# Mutations in a minibinder against an esterase/lipase family protein

The binder covered a largely hydrophobic surface of an esterase/lipase family protein from Pseudomonadota, made up of the face and edge of a β-sheet and the neighbouring helices and loops. All structures and binding effects described here were inferred by computation, not observed in experiments.

Target sequence: MTAIPKTRVLFVHGMGRSPLSGWPMLRQLKAAGFEVGCFGYFTSVESFSCIAERLARRIAEIAAQGEYILIGHSLGGVLIRAAVNSLPATVRLPAHVFLLGSPTRASRLAQRFGRNPVFRRLTGDCG

Starting binder, 64 residues: QIHFLNPNGEPPPKPPPLSPETIRVIEIIFDYLIELIEEEGDDPDVIEIIIEDDGETYIIRKIL

Backbone model:
Amino acid sequence: MTAIPKTRVLFVHGMGRSPLSGWPMLRQLKAAGFEVGCFGYFTSVESFSCIAERLARRIAEIAAQGEYILIGHSLGGVLIRAAVNSLPATVRLPAHVFLLGSPTRASRLAQRFGRNPVFRRLTGDCG
Amino acid sequence: QIHFLNPNGEPPPKPPPLSPETIRVIEIIFDYLIELIEEEGDDPDVIEIIIEDDGETYIIRKIL
């Protein structure tokens, strides 16, 4: 057991974007030694809860393989929070979660995700 | 040029103990965001991201 598994990174794109929107970042992450992947969805044909359930299953699969990081852009960050909050206690939690705002509203992340230290307990249906 | 802040906007008493691997991820994320902002024609003075790990949340601010 001399090989250490690479940390995996899963990117979840924002509304109106494709999984390929994060490709420049993912290329640099791969060059830095991470295993990278992206998660795609279509809000026009899938409900939010359906997307979050699919994402939770993908996260559980990644978690079984080792340490991982999640990166969510805009709506992708909201989906990540919903998916992670639904994971069974037996699933490895991500080493880090990065939440990125919309480019036109990058400085407003606190408004989008809440700033209350206990917001996770107070925002059950919103994430 | 990178600053760590508590959710209330104040600097934490100690810098978060982030690995060099995690710092590299942060740098790559900011490079990506800068390019995305330029493509959209925006010109903010700062970019902020949120990092969450078990029990801790920080705002990471990069001044442009």

The binder's first helix laid Val25, Ile29 and Leu33 across target Leu29, Phe34, Ile71, Phe98 and Leu100. Its second strand paired with the sheet edge through backbone hydrogen bonds from Ile50 and Glu52 to target Leu99 and Val97, respectively. In each round, a script mutated the current lead, the best binder so far, and the variant was compared with that lead.

1. P17D, E21Q, I51F and D53H ranked higher and were carried forward. On the second strand, Phe51 kept the contact with target Phe98 and added target His96, to which binder His53 now hydrogen-bonded. Gln21 removed a negative charge near target Glu67, plausibly easing repulsion, while binder loop residue 17 stayed off the interface. No single mutation could be credited.

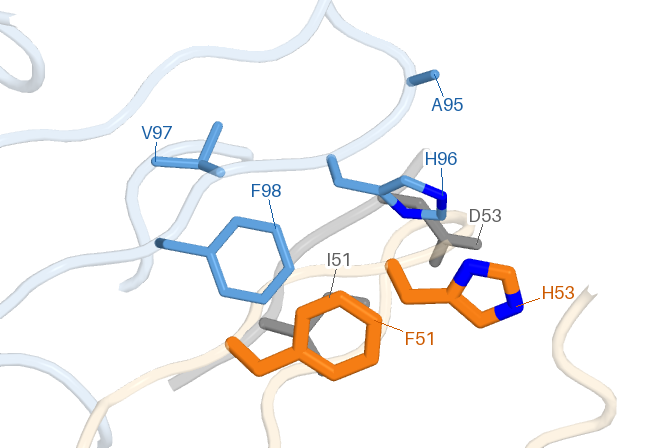
I51F and D53H beside target His96 and Phe98, with old side chains in gray, new ones in orange and target residues in blue. The close-ups each come from a single predicted structure, whose polar contacts are dashed; only those that persist from model to model count as bonds in the text.

2. P7A, V46L and E48G ranked far lower. None of these positions had engaged the target steadily; afterwards Leu46 and Gly48 grazed the region around target Gly101, and the binder shifted. Glycine's flexibility may have loosened the pairing strand.

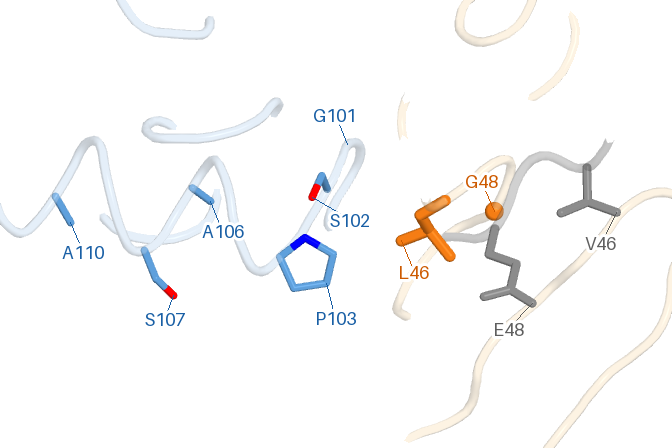
E48G and V46L near target Gly101, Ser102 and Pro103.

3. I37Y, E52R and I59V left the ranking essentially unchanged. On the helix, Tyr37 reached target Ala106 as well as Pro103, and the binder moved. Arg52 retained the hydrogen bond to target Val97, a backbone interaction that needs no particular side-chain charge.

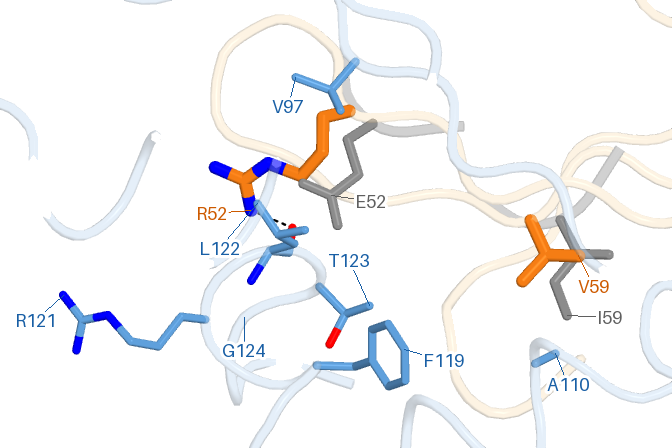
E52R and I59V with target Val97, Ala110 and Leu122.

4. The predicted effect of Y32R, V46I, E52Y and D54G was neutral. Tyr52 added contact with target Leu122, while Arg32, on the helix, traded target Gly22 for Pro24 and kept Met25. Binder positions 46 and 54 were marginal before and after. Gains and losses may have cancelled.

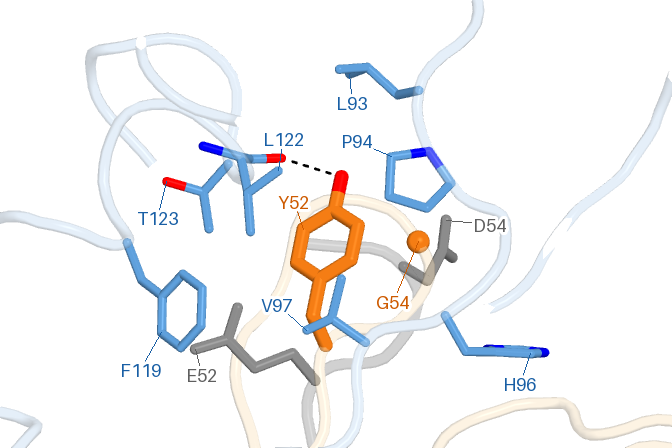
E52Y and D54G near target His96, Val97 and Leu122.

5. P7T, V25W, I29Q and E52F ranked much worse. Although Phe52 gained target Leu99, Phe119 and Leu122, the binder shifted. Trp25 lost target Phe98, Gln29 lost target Leu100, and binder Gln21 and Thr22 disengaged. A bulky ring and a polar amide on the helix's hydrophobic face probably disturbed its seating.

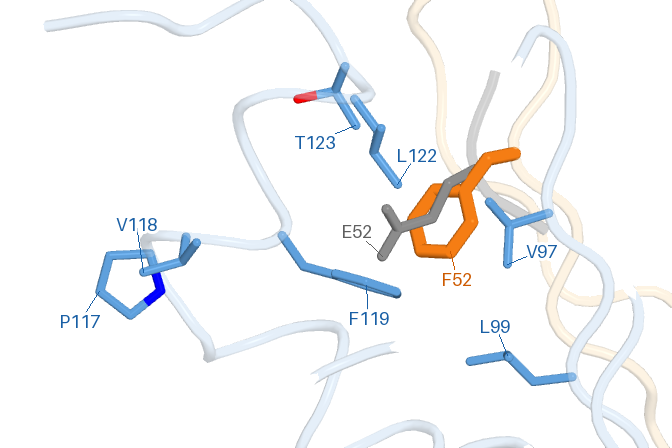
E52F with target Val97, Leu99, Phe119 and Leu122.

6. P7A, I29V, E48D and D54E ranked level with the current lead. The shorter Val29 kept target Leu100 but no longer reached Ile71 or Phe98, and the other mutated sites remained peripheral. The contacts did not explain why the lost packing was tolerated.

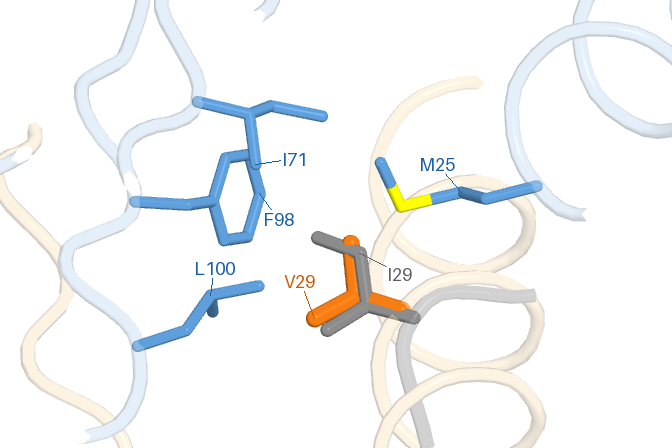
I29V among target Ile71, Phe98 and Leu100.

7. I37M, V46M and E52W had a positive predicted effect, and this variant became the current lead. Trp52 preserved the pairing with target Val97, lay against target His96 and Leu122, and hydrogen-bonded to the latter's backbone. Met37 touched target Pro103 as isoleucine had, and Met46 made no lasting contact. The indole, which combines a broad surface with a hydrogen-bond donor, was the likeliest contributor, but it was not tested alone.

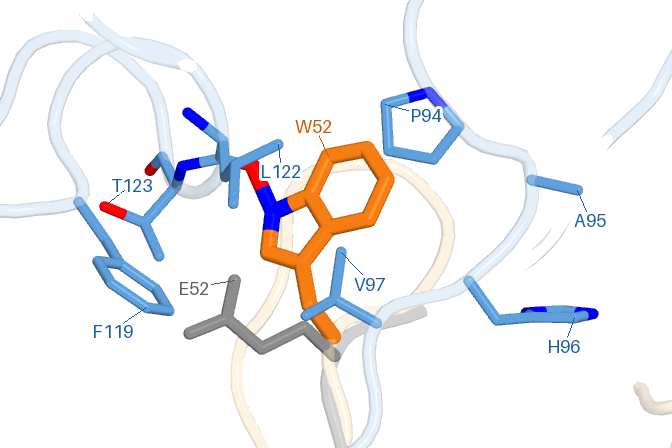
E52W beside target His96, Val97 and Leu122.

8. I49M, I50V and F51L made little difference to the ranking. Val50 kept its backbone bond to target Leu99 but lost Ala110 and Phe113. Met49 gained target Phe98, and Leu51 retained the phenylalanine's partners. The strand apparently accommodated this reshuffling of hydrophobic side chains.

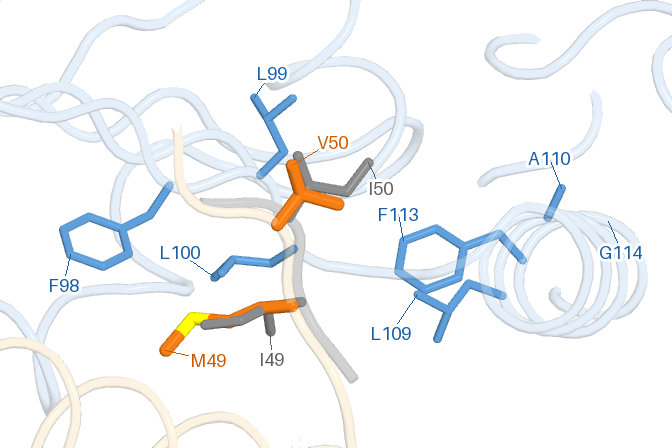
I50V and I49M with target Phe98, Leu99, Leu100 and Phe113.

9. For L33E, W52Q, I59K and I60V, the predicted effect was strongly negative. Glu33 put a charge against target Leu100, probably at a cost in desolvation, and Gln52 gave up target His96 and Leu122. On the third strand, Lys59 lost target Ala110 and Val60 made no stable contact. The binder shifted, and its Ile50 parted from target Ala110 and Phe113.

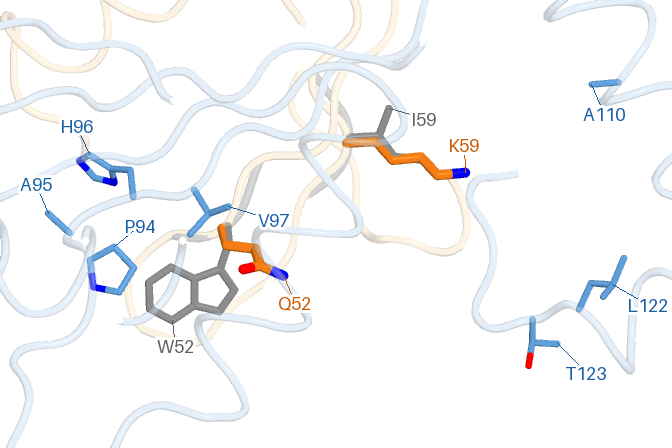
W52Q and I59K near target His96, Ala110 and Leu122.

10. Y32P, E48D and W52F ranked far below the current lead. Pro32 kept only target Met25, losing the tyrosine's hydrogen bond to the backbone of target Ser21. Proline may also have distorted the helix, since binder Ile28 and Ile29 changed partners. Phe52 lost target His96 and Leu122, and Asp48 fell short of target Ser107.

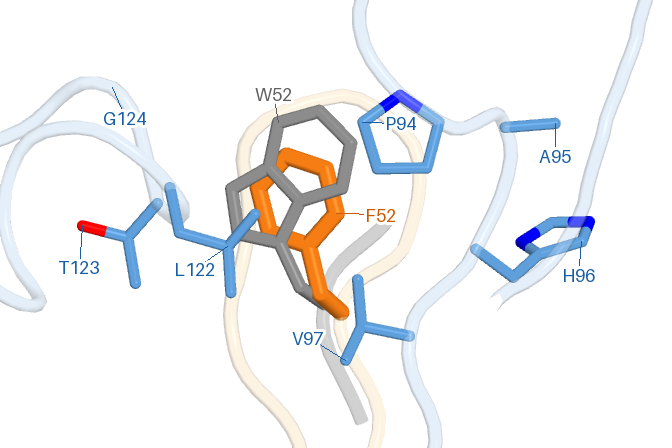
W52F with target His96, Val97 and Leu122.

11. With R24L, I28V and F51M, the ranking held about steady. On the helix, Leu24 settled against target Ala32, and Val28 still met target Met25, Gln28 and Leu29. Met51 lost target His96 but kept Phe98, so hydrophobic coverage seemed broadly preserved.

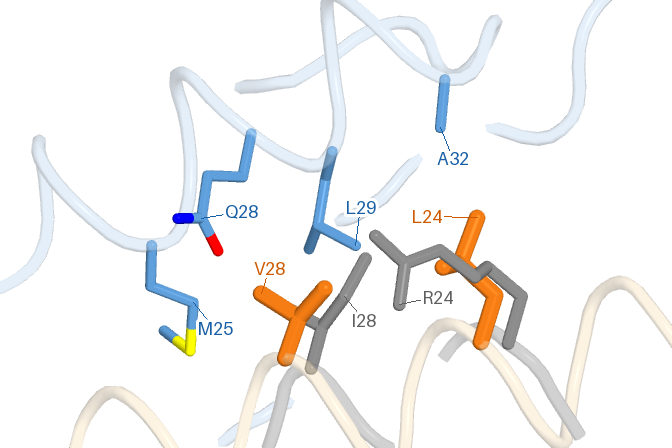
I28V and R24L beside target Met25, Gln28, Leu29 and Ala32.

12. I49V, I50M, E56I and I59S ranked lower. Val49 exchanged target Leu100 for Phe98, Ile56 only skimmed target Thr123, and both Met50 and Ser59 lost target Ala110. The backbone bond to target Leu99 survived, which suggested that the cost lay in side-chain packing.

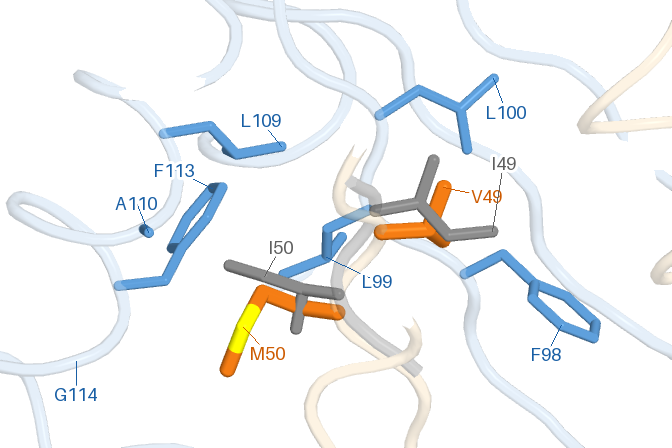
I50M and I49V with target Phe98, Leu100, Ala110 and Phe113.

13. The predicted effect of V25E, E40K and W52I was negative. Glu25 lost target Leu29 and brought a charge beside target Phe34 and Phe98, while Lys40 removed the helix's salt bridge to target Arg17. Ile52 touched target Phe119 and Leu122 but lacked the indole's hydrogen bond. Any of these could have contributed.

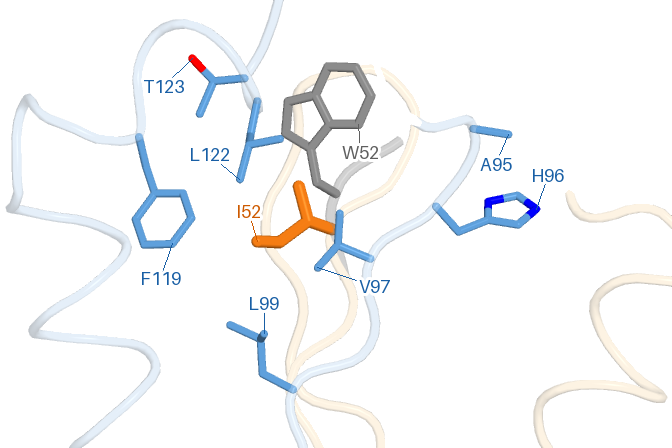
W52I near target Val97, Phe119 and Leu122.

14. E40R, E48V, F51L and I60M ranked worse. Arg40 replaced the salt bridge with a positive charge close to target Arg17, and Val48 lost target Ser107. Leu51 kept the existing contacts, and Met60 rested more fully on target Phe98. Charge reversal was a plausible cause, consistent with round 13.

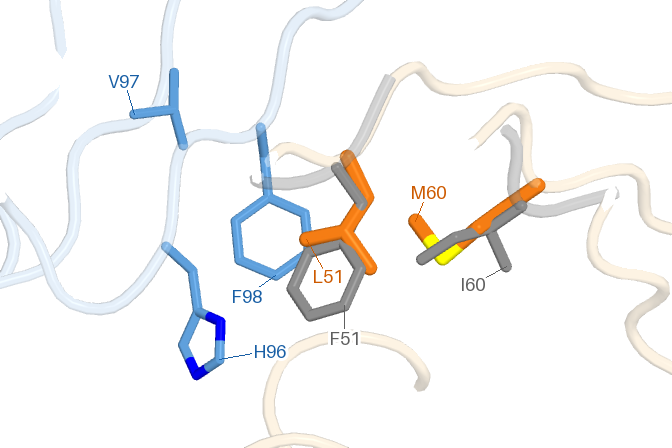
F51L and I60M beside target His96 and Phe98.

15. T22D, L36M and H53S ranked on a par with the current lead. Asp22 and Ser53 both maintained hydrogen bonds to target His96, which apparently accepted varied polar partners. Met36, on the helix, leaned on target Arg17 and His73, which leucine had only brushed, without evident benefit.

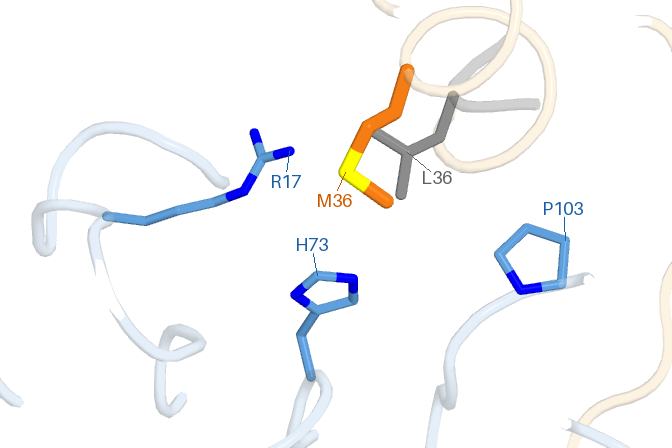
L36M with target Arg17, His73 and Pro103.

16. V25L, I29V, Y32M and E48L ranked lower. Leu25 gained target Ile69, but Val29 lost target Ile71 and Leu48 left target Ser107. Met32 lay against target Phe11 and Met25, without the tyrosine's bond to target Ser21. A new salt bridge from binder Glu39 to target Arg17 did not compensate. Because I29V and another replacement of Tyr32 had appeared in neutral rounds, the cause remained uncertain.

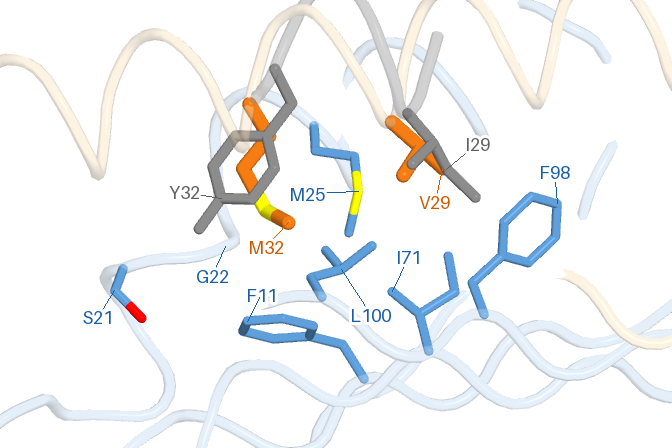
Y32M and I29V among target Phe11, Ser21, Met25 and Ile71.

The best design overall came from round 7 and carried P17D, E21Q, I37M, V46M, I51F, E52W and D53H. It ranked higher than the start, and its interface was predicted with confidence.

Final binder: QIHFLNPNGEPPPKPPDLSPQTIRVIEIIFDYLIELMEEEGDDPDMIEIIFWHDGETYIIRKIL

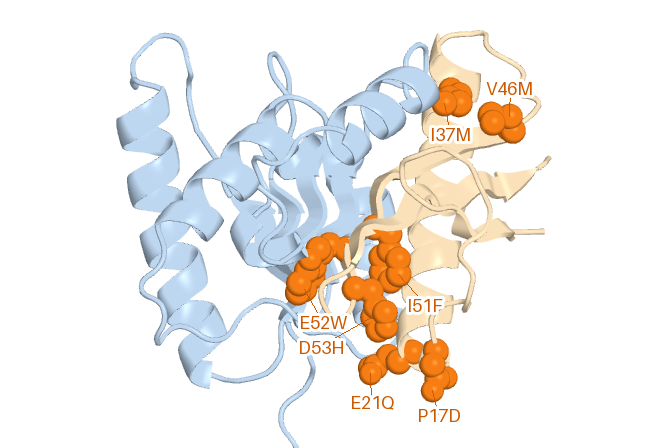
The final complex, with the target in pale blue, the binder in pale orange and side chains that differ from the start as orange spheres.

The predictions favored a hydrophobic helix face over the target's sheet, together with a strand paired to its edge. On the helix, this meant aliphatic side chains at binder positions 25, 28, 29 and 33, covering target Met25, Leu29, Phe98 and Leu100. Binder Tyr32 suited the region around target Ser21, though arginine was tolerated, and binder Glu40 complemented target Arg17.

On the strand, they favored hydrophobic residues at positions 49 to 51, backbone bonds to target Val97 and Leu99, and tryptophan at 52 reaching target Leu122. Hydrogen-bonding side chains at binder positions 22 and 53 suited target His96, and binder Ile59 covered target Ala110. The features to avoid, each seen only alongside other mutations, were charged, polar or very bulky residues among positions 25, 29 and 33, proline in the helix, glycine in the pairing strand, a positive charge at 40 and a polar residue at 59.